# A nanobody interface with an Activator of Hsp90 ATPase homologue domain

## The starting interface

The starting design was a 119-residue nanobody that rested all three complementarity-determining regions (CDRs) and part of its framework against its target, an Activator of Hsp90 ATPase homologue 1/2-like C-terminal domain-containing protein from the Bacteroidota/Chlorobiota group. All structures and binding effects described here were computed, not measured.

Target sequence: MQHYDWSQFTKRIDINASLKDIFNAWSTQAGLEKWFLRTASFLTEEGKKRGKSDHVQQGDQYKWLWYGYSDDTAENGKVLDTNQVDTIQFSFAGDCIVTVTIKKEGGTHIVELTQSEIPTTDEAKAKYHLDCMAGWTFYLANLKSILESGPDLRNKNESLKGMLNS

Starting nanobody: QVQLQESGGGLVQAGGSLRLSCAASGYVSSITLTAWYRQAPGKEREFVAAINILGNTAYADSVKGRFTISRDNAKNTVYLQMNSLKPEDTAVYYCAARVPWGRAGKDYWGQGTQVTVSS

Predicted complex (target, then binder):
């Protein structure tokens, strides 16, 4: 009998872009703001502001804001690890861990995102497993669009209601 | 801000059905998850069911097979169809909407609607 693992999920997407461009999209403030975040602020462990084009480092603290949300609504977390090439790991949704690895398969790069250490109570299944999985599914598609010179898929029109792409 | 209005509560005999509605208004473009919780007198609030913007659902074990959550995306309204109701389902039912997703998201709450199941 196959058992669904509520403690983690993995999403994979192919992106026709260089490894450097894909890694920069995940590892810099400027990169993250192109596809994922309205504001992706990073501070060093000592509290100093990381430059917008600087690669984040293990121990950096982040404050993330999304389009469609007020500044009071922020995700705060930490960069947990990175090899500065093809892998970055950060805390997300509280104590969950997100690991992003960029692989090459069949002549194209694959972004593989795993969110793990997700609590498995019924409430956490809704708030952290299902909710985060839906969000990552959309944003990974937007990452592909941006890096392949397509449009930004995010809805920035606050008069629209019930949009999946916010 | 987001405002939530529950409706559909009331008194029903055991074995009966009710359908709750949760209509969202205000700054609603950002809701990623809507959930129902309930709280009986003297008990902690407990999770009942949730639905995300893509239509994926989760249910508490105590309601699986009896309750169905659904969403009308165009109306920004979420429904909880409650069948085969039992006296232990008696509670105030709250709708909550999450903005944005993740743990740092803020939950907005309705004022609640009473469901009373008589034996």
């Amino acid at each position: 009998m196959q058992h669904y693992d509520w403690s983690q999920f993995t999403k994979r997407i192919d992106i026709n872009a260089s490894l450097k461009d894909i890694f920069n999209a995940w590892s810099t403030q400027a990169g993250l703001e192109k596809w994922f975040l309205r504001t992706a602020s990073f501070l060093t462990e000592e509290g100093k502001k990381r430059g917008k084009s600087d690669h984040v480092q293990q121990g950096d603290q982040y404050k993330w804001l999304w389009y469609g949300y007020s500044d009071d609504t922020a995700e705060n977390g930490k960069v947990l690890d990175t090899n500065q090439v093809d892998t970055i790991q950060f805390s997300f949704a509280g104590d969950c861990i997100v690991t992003v690895t960029i692989k090459k398969e069949g002549g194209t790069h694959i972004v593989e995102l795993t969110q793990s250490e997700i609590p498995t109570t019924d409430e956490a299944k809704a708030k952290y497993h299902l909710d985060c999985m839906a969000g990552w599914t959309f944003y990974l598609a937007n990452l592909k669009s941006i890096l392949e010179s397509g449009p930004d898929l995010r809805n920035k029109n606050e008069s629209l209601k019930g949009m999946l792409n916010s | 801000q987001v405002q939530l209005q529950e409706s559909g509560g009331g008194l029903v005999q055991a074995g009966g059905s009710l359908r709750l509605s949760c209509a969202a208004s205000g700054y609603v473009s950002s809701i990623t998850l809507t959930a129902w919780y309930r709280q009986a007198p003297g008990k902690e609030r407990e999770f009942v069911a949730a639905i995300n913007i893509l239509g994926n659902t989760a249910y508490a074990d105590s309601v699986k097979g009896r309750f169905t959550i659904s969403r009308d995306n165009a109306k920004n309204t979420v429904y909880l169809q409650m069948n085969s109701l039992k006296p232990e389902d008696t509670a105030v039912y709250y709708c909550a909407a999450r903005v944005p997703w993740g743990r740092a998201g803020k939950d907005y709450w309705g004022q609640g609607t009473q469901v009373t199941v008589s034996s």

Residues were numbered sequentially along each chain, without an antibody numbering scheme. CDR1 lay against target Tyr69, Asp131 and the C-terminal tail. CDR2 and the neighbouring framework followed the helical surface from target Asp122 to Ala134. CDR3 spanned target Trp66, Tyr69, Gly135 and Tyr139, and formed a salt bridge with target Lys127. Each mutant was compared with its parent, the best design at that point.

## Packing by CDR2 and CDR3

The first mutant combined Ile53Ser, Val99Leu and Trp101Phe. In the parent, Ile53 touched target Met163 and Leu164, Val99 touched target Tyr69, and Trp101 lay against target Asp131, Gly135 and Tyr139. The combination was predicted to be neutral and was not kept. In a shifted pose, Ser53 hydrogen-bonded to target Asp131, Leu99 also reached target Thr73, and Phe101 sat among target residues including Phe36, Phe92 and Trp136. Gains and losses may have cancelled.

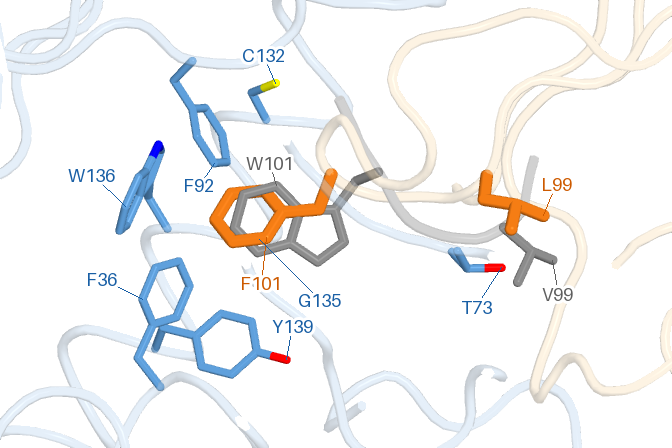
Trp101Phe and Val99Leu, with old side chains in gray, new ones in orange, and target residues including Phe36, Thr73 and Trp136 in blue. Dashes in these pictures mark polar contacts in a single prediction; the description keeps to bonds found in a majority of the models.

Ile53Ser was then made alone, replacing the side chain that met target Met163 and Leu164. It was predicted to be deleterious, and no reliable pose emerged. Serine probably could not replace the nonpolar contact with the tail, a cost the accompanying substitutions may previously have offset.

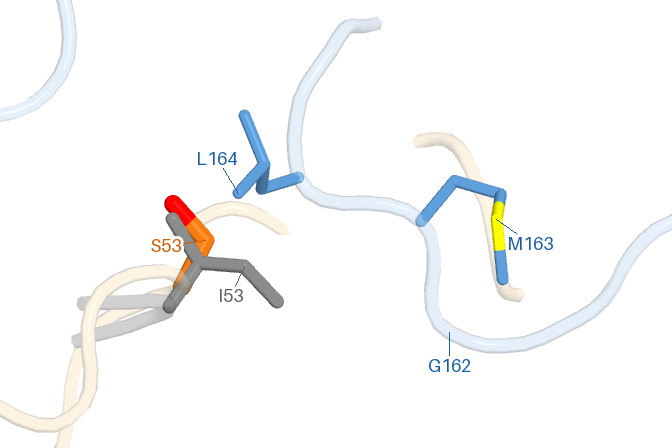
Ile53Ser with target Gly162, Met163 and Leu164.

Trp101Leu placed an aliphatic side chain where the indole had met target Asp131, Gly135 and Tyr139. The predicted effect was strongly deleterious. The nanobody could not be placed with confidence, suggesting that hydrophobicity without a broad ring was insufficient here.

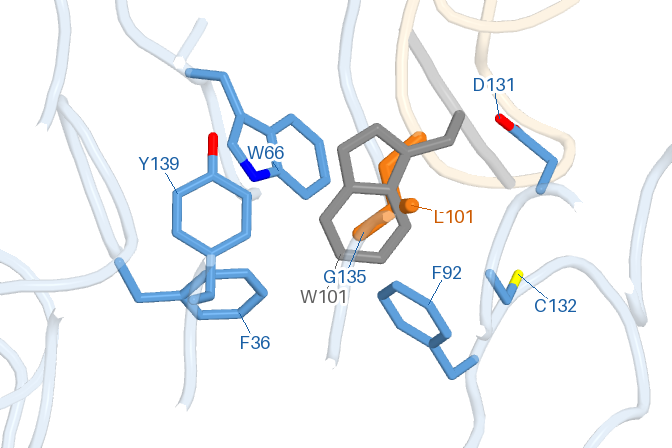
Trp101Leu with target Phe36, Trp66, Phe92 and Tyr139.

In CDR2, Ala58Leu enlarged a residue that touched only target Ala126. Predicted to be strongly beneficial, this mutant became the parent. Leu58 kept that contact and extended to target Trp6, Asp122 and Lys125. Framework Tyr37 and Phe47 lost their contacts with target Glu123, while binder Asp61 no longer lay near the like-charged target Asp122. Added nonpolar burial, perhaps with less repulsion, was the likely source of the gain.

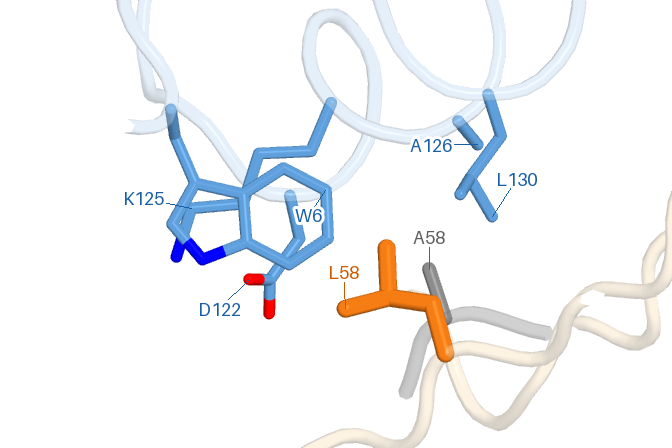
Ala58Leu with target Trp6, Asp122, Lys125 and Ala126.

## Around target Tyr69 and the Ala134 helix

Ser30Asp introduced a charge at a CDR1 residue whose backbone hydrogen-bonded to target Tyr69. The substitution was predicted to be deleterious. Asp30 bonded instead to the backbone of target Met163, which may not have repaid the lost bond and the cost of desolvating a carboxylate.

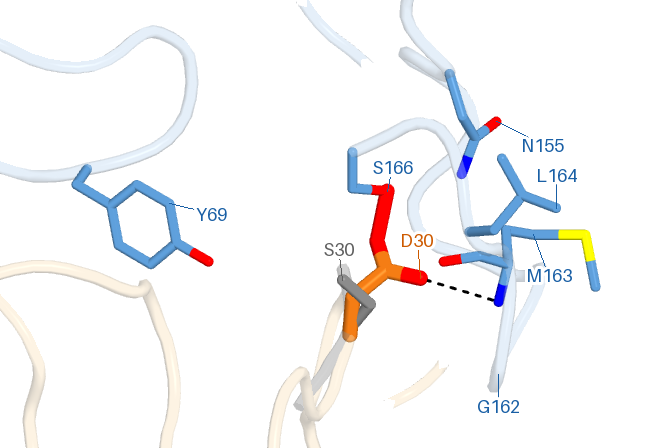
Ser30Asp with target Tyr69, Gly162, Met163 and Leu164.

Trp101Ser altered a residue that, in the Leu58 parent, occupied a pocket formed by target Phe36, Trp66, Phe92, Asp131, Cys132, Gly135, Trp136 and Tyr139. A strongly deleterious effect was predicted, with no dependable pose. A small hydroxyl side chain presumably left this largely aromatic pocket unfilled.

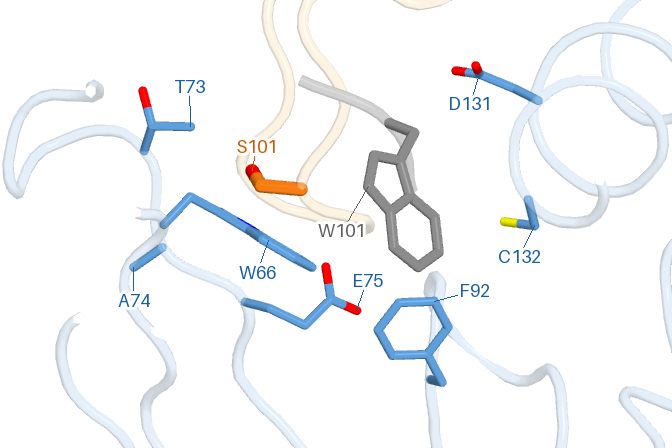
Trp101Ser laid onto the parent's pose, with target Trp66, Phe92, Asp131 and Cys132.

Leu54Ile moved the branch point of a CDR2 side chain resting on target Ala134. The change was predicted to be neutral, and leucine was retained. Isoleucine made the same contact, so this patch appeared to accept either shape.

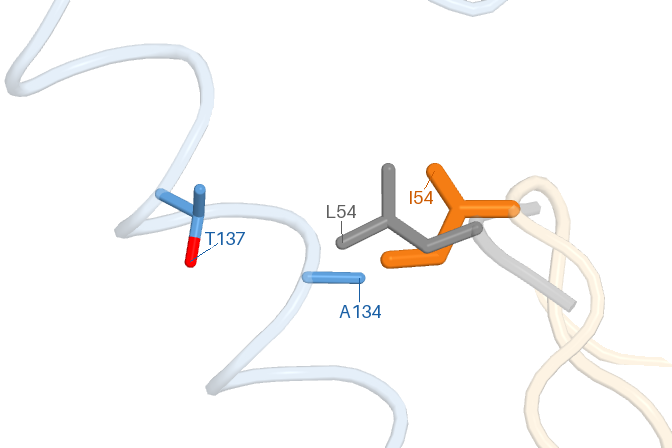
Leu54Ile with target Ala134 and Thr137.

Val99Ile, Pro100Gly and Asp107Pro were introduced together in CDR3. Val99 had touched target Tyr69, Pro100 had lain against target Trp66, Tyr69 and Thr73, and Asp107 had paired with target Lys127. The mutant was predicted to be strongly deleterious, and its placement was uncertain. Altered backbone flexibility and removal of the salt bridge were both plausible causes, but could not be separated.

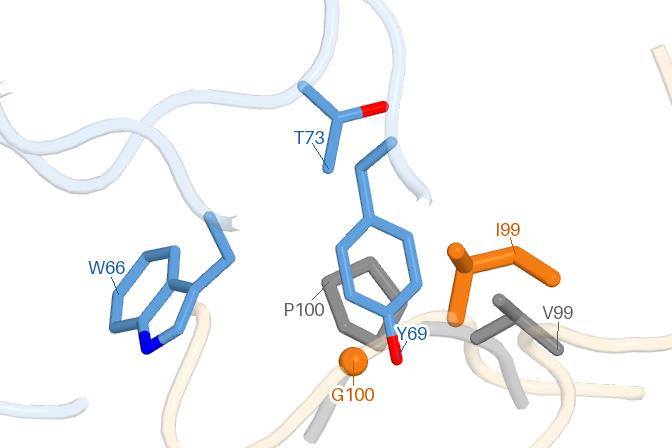
Pro100Gly and Val99Ile with target Trp66, Tyr69 and Thr73.

Leu54Gly removed the side chain covering target Ala134. In the prediction this was strongly deleterious. Gly54 only grazed that alanine, which, taken with the isoleucine result, suggested that nonpolar bulk mattered more than branching.

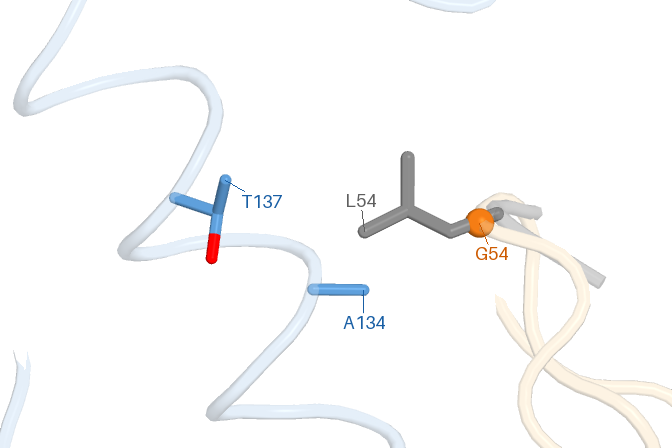
Leu54Gly with target Ala134 and Thr137.

## CDR3 and the aromatic pocket

Another mutant carried Arg98Glu, Trp101Thr and Asp107Asn. In the parent, Arg98 lay against the like-charged target Lys127, Asp107 formed a salt bridge with that lysine, and Trp101 filled the pocket. Together the substitutions were predicted to be strongly deleterious, and no trustworthy pose was found. Loss of the ring could have sufficed, as with leucine and serine, so little could be inferred about the charge changes.

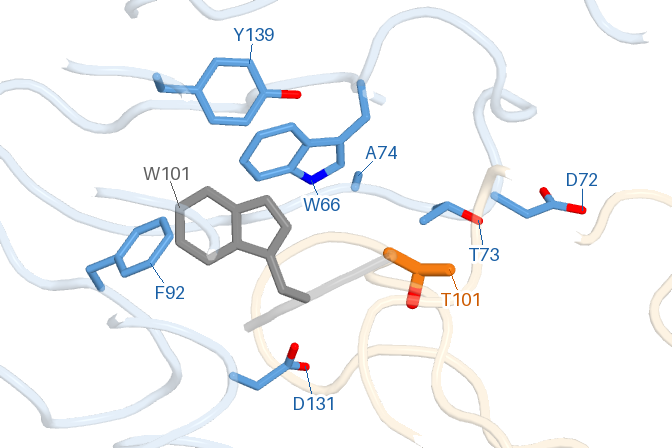
Trp101Thr laid onto the parent's pose, with target Trp66, Phe92, Asp131 and Tyr139.

Leu58Ala, Trp101Phe and Lys106Ile changed, respectively, the residue beside target Trp6 and Ala126, the pocket residue, and a lysine that brushed target Asp72 and Thr73. This set was predicted to be deleterious. Ala58 reached only target Ala126, while Phe101 kept most pocket contacts. Framework contacts with target Glu123 returned, but binder Ala104 lost its hydrogen bond to target Glu75, and the Asp107 salt bridge disappeared. Given the earlier effect of Ala58Leu alone, its reversal probably contributed.

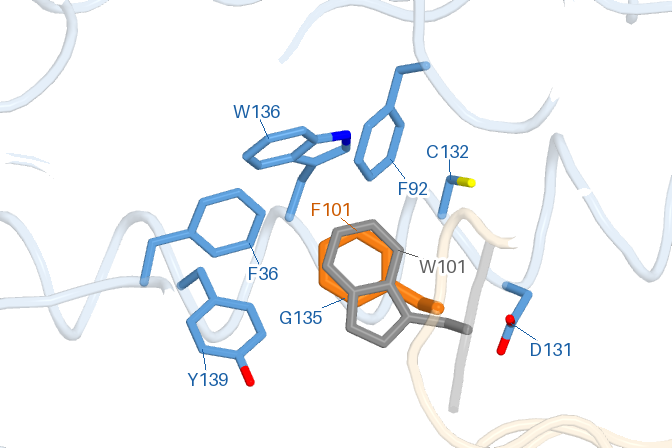
Trp101Phe with target Phe36, Phe92, Trp136 and Tyr139.

Trp101Phe was next made alone, exchanging the ring in the aromatic pocket while Leu58 remained. It was predicted to be beneficial and was carried forward. Phe101 touched the same target residues as tryptophan had, although binder Leu33 lost contact with target Lys127. The smaller ring may have fitted more comfortably, but the contacts did not explain the gain.

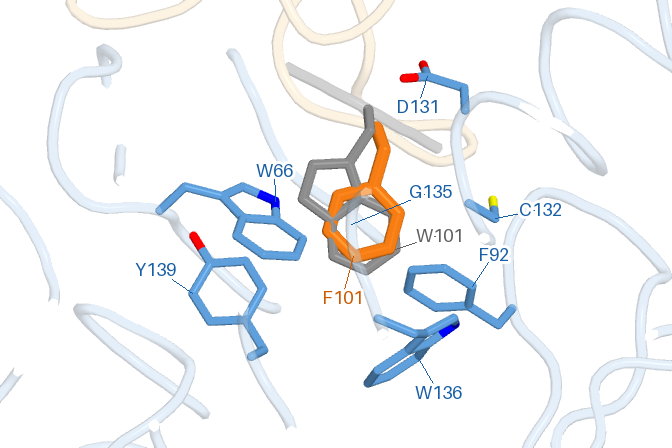
Trp101Phe with target Trp66, Phe92, Trp136 and Tyr139.

Gly102Leu added a side chain where glycine had lightly touched target Glu75, Phe92, Ala93, Tyr128, Asp131 and Cys132. The computed effect was strongly deleterious. Leu102 met target Trp66 and Phe92, but binder Phe101 lost target Phe36, and binder Asn52 no longer packed against target Leu130 and Ala134. Extra bulk in this confined space probably disturbed the seating of both CDR3 and CDR2.

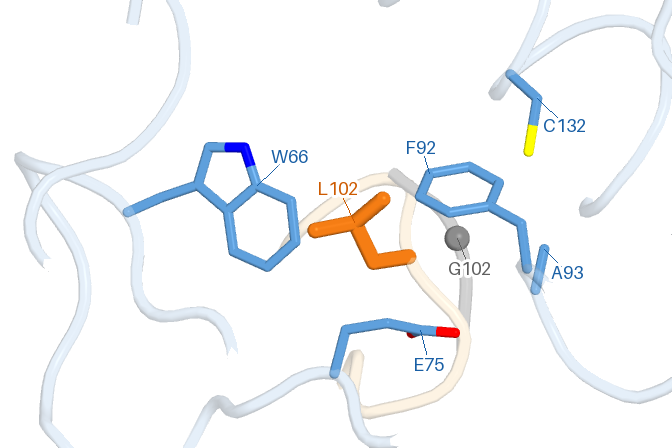
Gly102Leu with target Trp66, Glu75, Phe92 and Cys132.

Pro100Leu replaced the ring lying against target Trp66, Tyr69 and Thr73. A beneficial effect was predicted, and the mutant became the parent. Leu100 kept the aromatic partners, while binder Ala104 gained contact with target Trp66, Arg103 with target Gly94, and Ser30 with target Gly162. Leucine may have preserved hydrophobic packing while letting the backbone settle more freely.

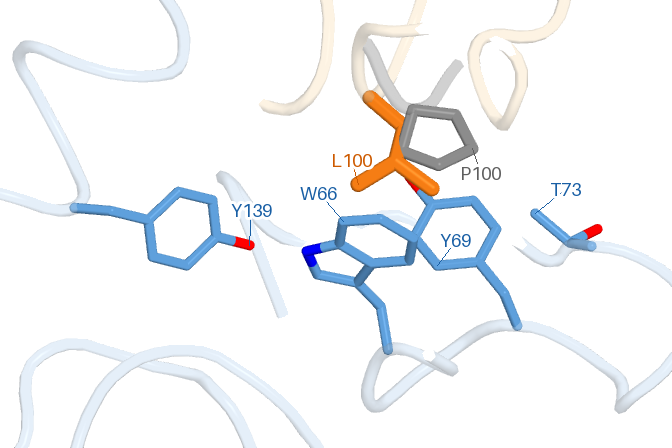
Pro100Leu with target Trp66, Tyr69, Thr73 and Tyr139.

## CDR1 and the flanks of CDR3

Val28Thr, Thr32Asp and Lys106Ile were made together. In this parent Val28 had no persistent contact, Thr32 hydrogen-bonded to target Asp131, and Lys106 rested on target Thr73. The combination was predicted to be beneficial, and all three were retained. Thr28 skimmed target Lys161 to Met163, Asp32 touched target Ala134 but lay near the like-charged target Asp131, and Ile106 covered target Tyr69 as well as Thr73. New packing may have outweighed the repulsion, although no single substitution could be credited.

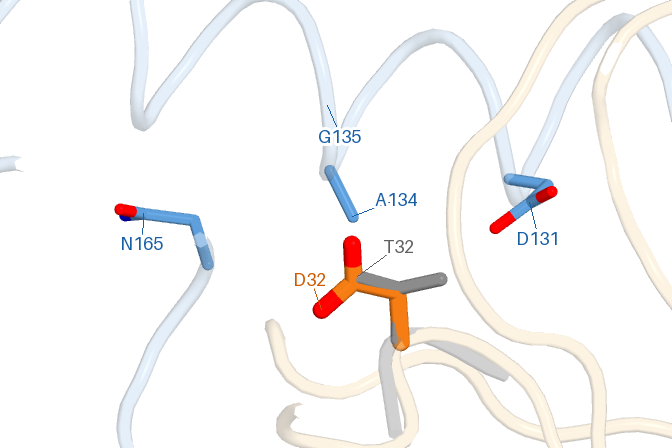
Thr32Asp with target Asp131, Ala134, Gly135 and Asn165.

Asp107Tyr exchanged the salt-bridge partner of target Lys127 for an uncharged aromatic residue. This was predicted to be strongly deleterious and left the pose unresolved. The carboxylate was probably needed to balance that lysine, which also lay near binder Arg98, though tyrosine's bulk could have contributed.

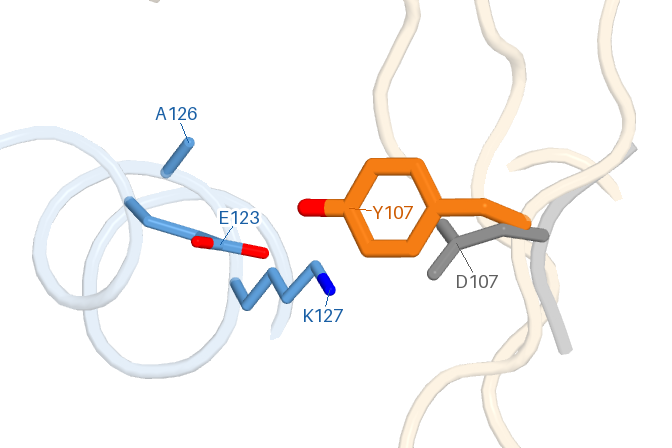
Asp107Tyr laid onto the parent's pose, with target Glu123, Ala126 and Lys127.

Leu100Glu placed an acid where leucine had touched target Trp66 and Tyr69. Its predicted effect was strongly deleterious, and the complex could not be modelled reliably. A surface that accepted proline and leucine presumably offered little compensation for burying a charge.

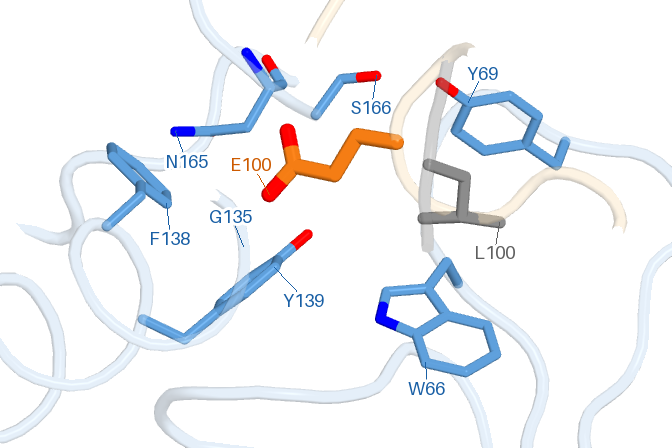
Leu100Glu with target Trp66, Tyr69, Phe138 and Tyr139.

## The interface as a whole

The best design carried Val28Thr, Thr32Asp, Ala58Leu, Pro100Leu, Trp101Phe and Lys106Ile, a set predicted to be strongly beneficial relative to the starting nanobody. Its interface was modelled with confidence.

Final nanobody: QVQLQESGGGLVQAGGSLRLSCAASGYTSSIDLTAWYRQAPGKEREFVAAINILGNTLYADSVKGRFTISRDNAKNTVYLQMNSLKPEDTAVYYCAARVLFGRAGIDYWGQGTQVTVSS

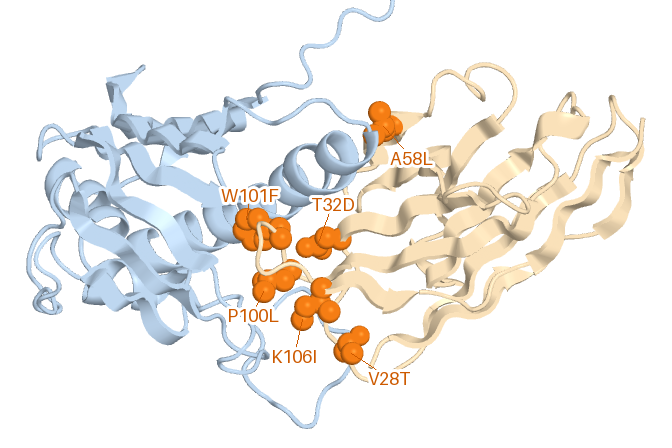
The final complex, with the target in pale blue, the nanobody in pale orange, and side chains that differ from the start as orange spheres.

The predictions favoured a binder anchored by an aromatic residue at position 101, preferably phenylalanine, in the pocket lined by target Phe36, Phe92, Trp136 and Tyr139. Beside it they favoured leucine at 100 against target Trp66 and Tyr69, glycine at 102, and aspartate at 107 opposite target Lys127. In CDR2 they favoured nonpolar bulk: leucine at 58 reaching target Trp6, leucine or isoleucine at 54 over target Ala134, and isoleucine rather than serine at 53. Binder Thr28, Asp32 and Ile106 were supported only as a group. The predictions argued against a non-aromatic residue at 101, an acid at 30 or 100, bulk at 102, truncation at 54 or 58, and replacement of the aspartate at 107.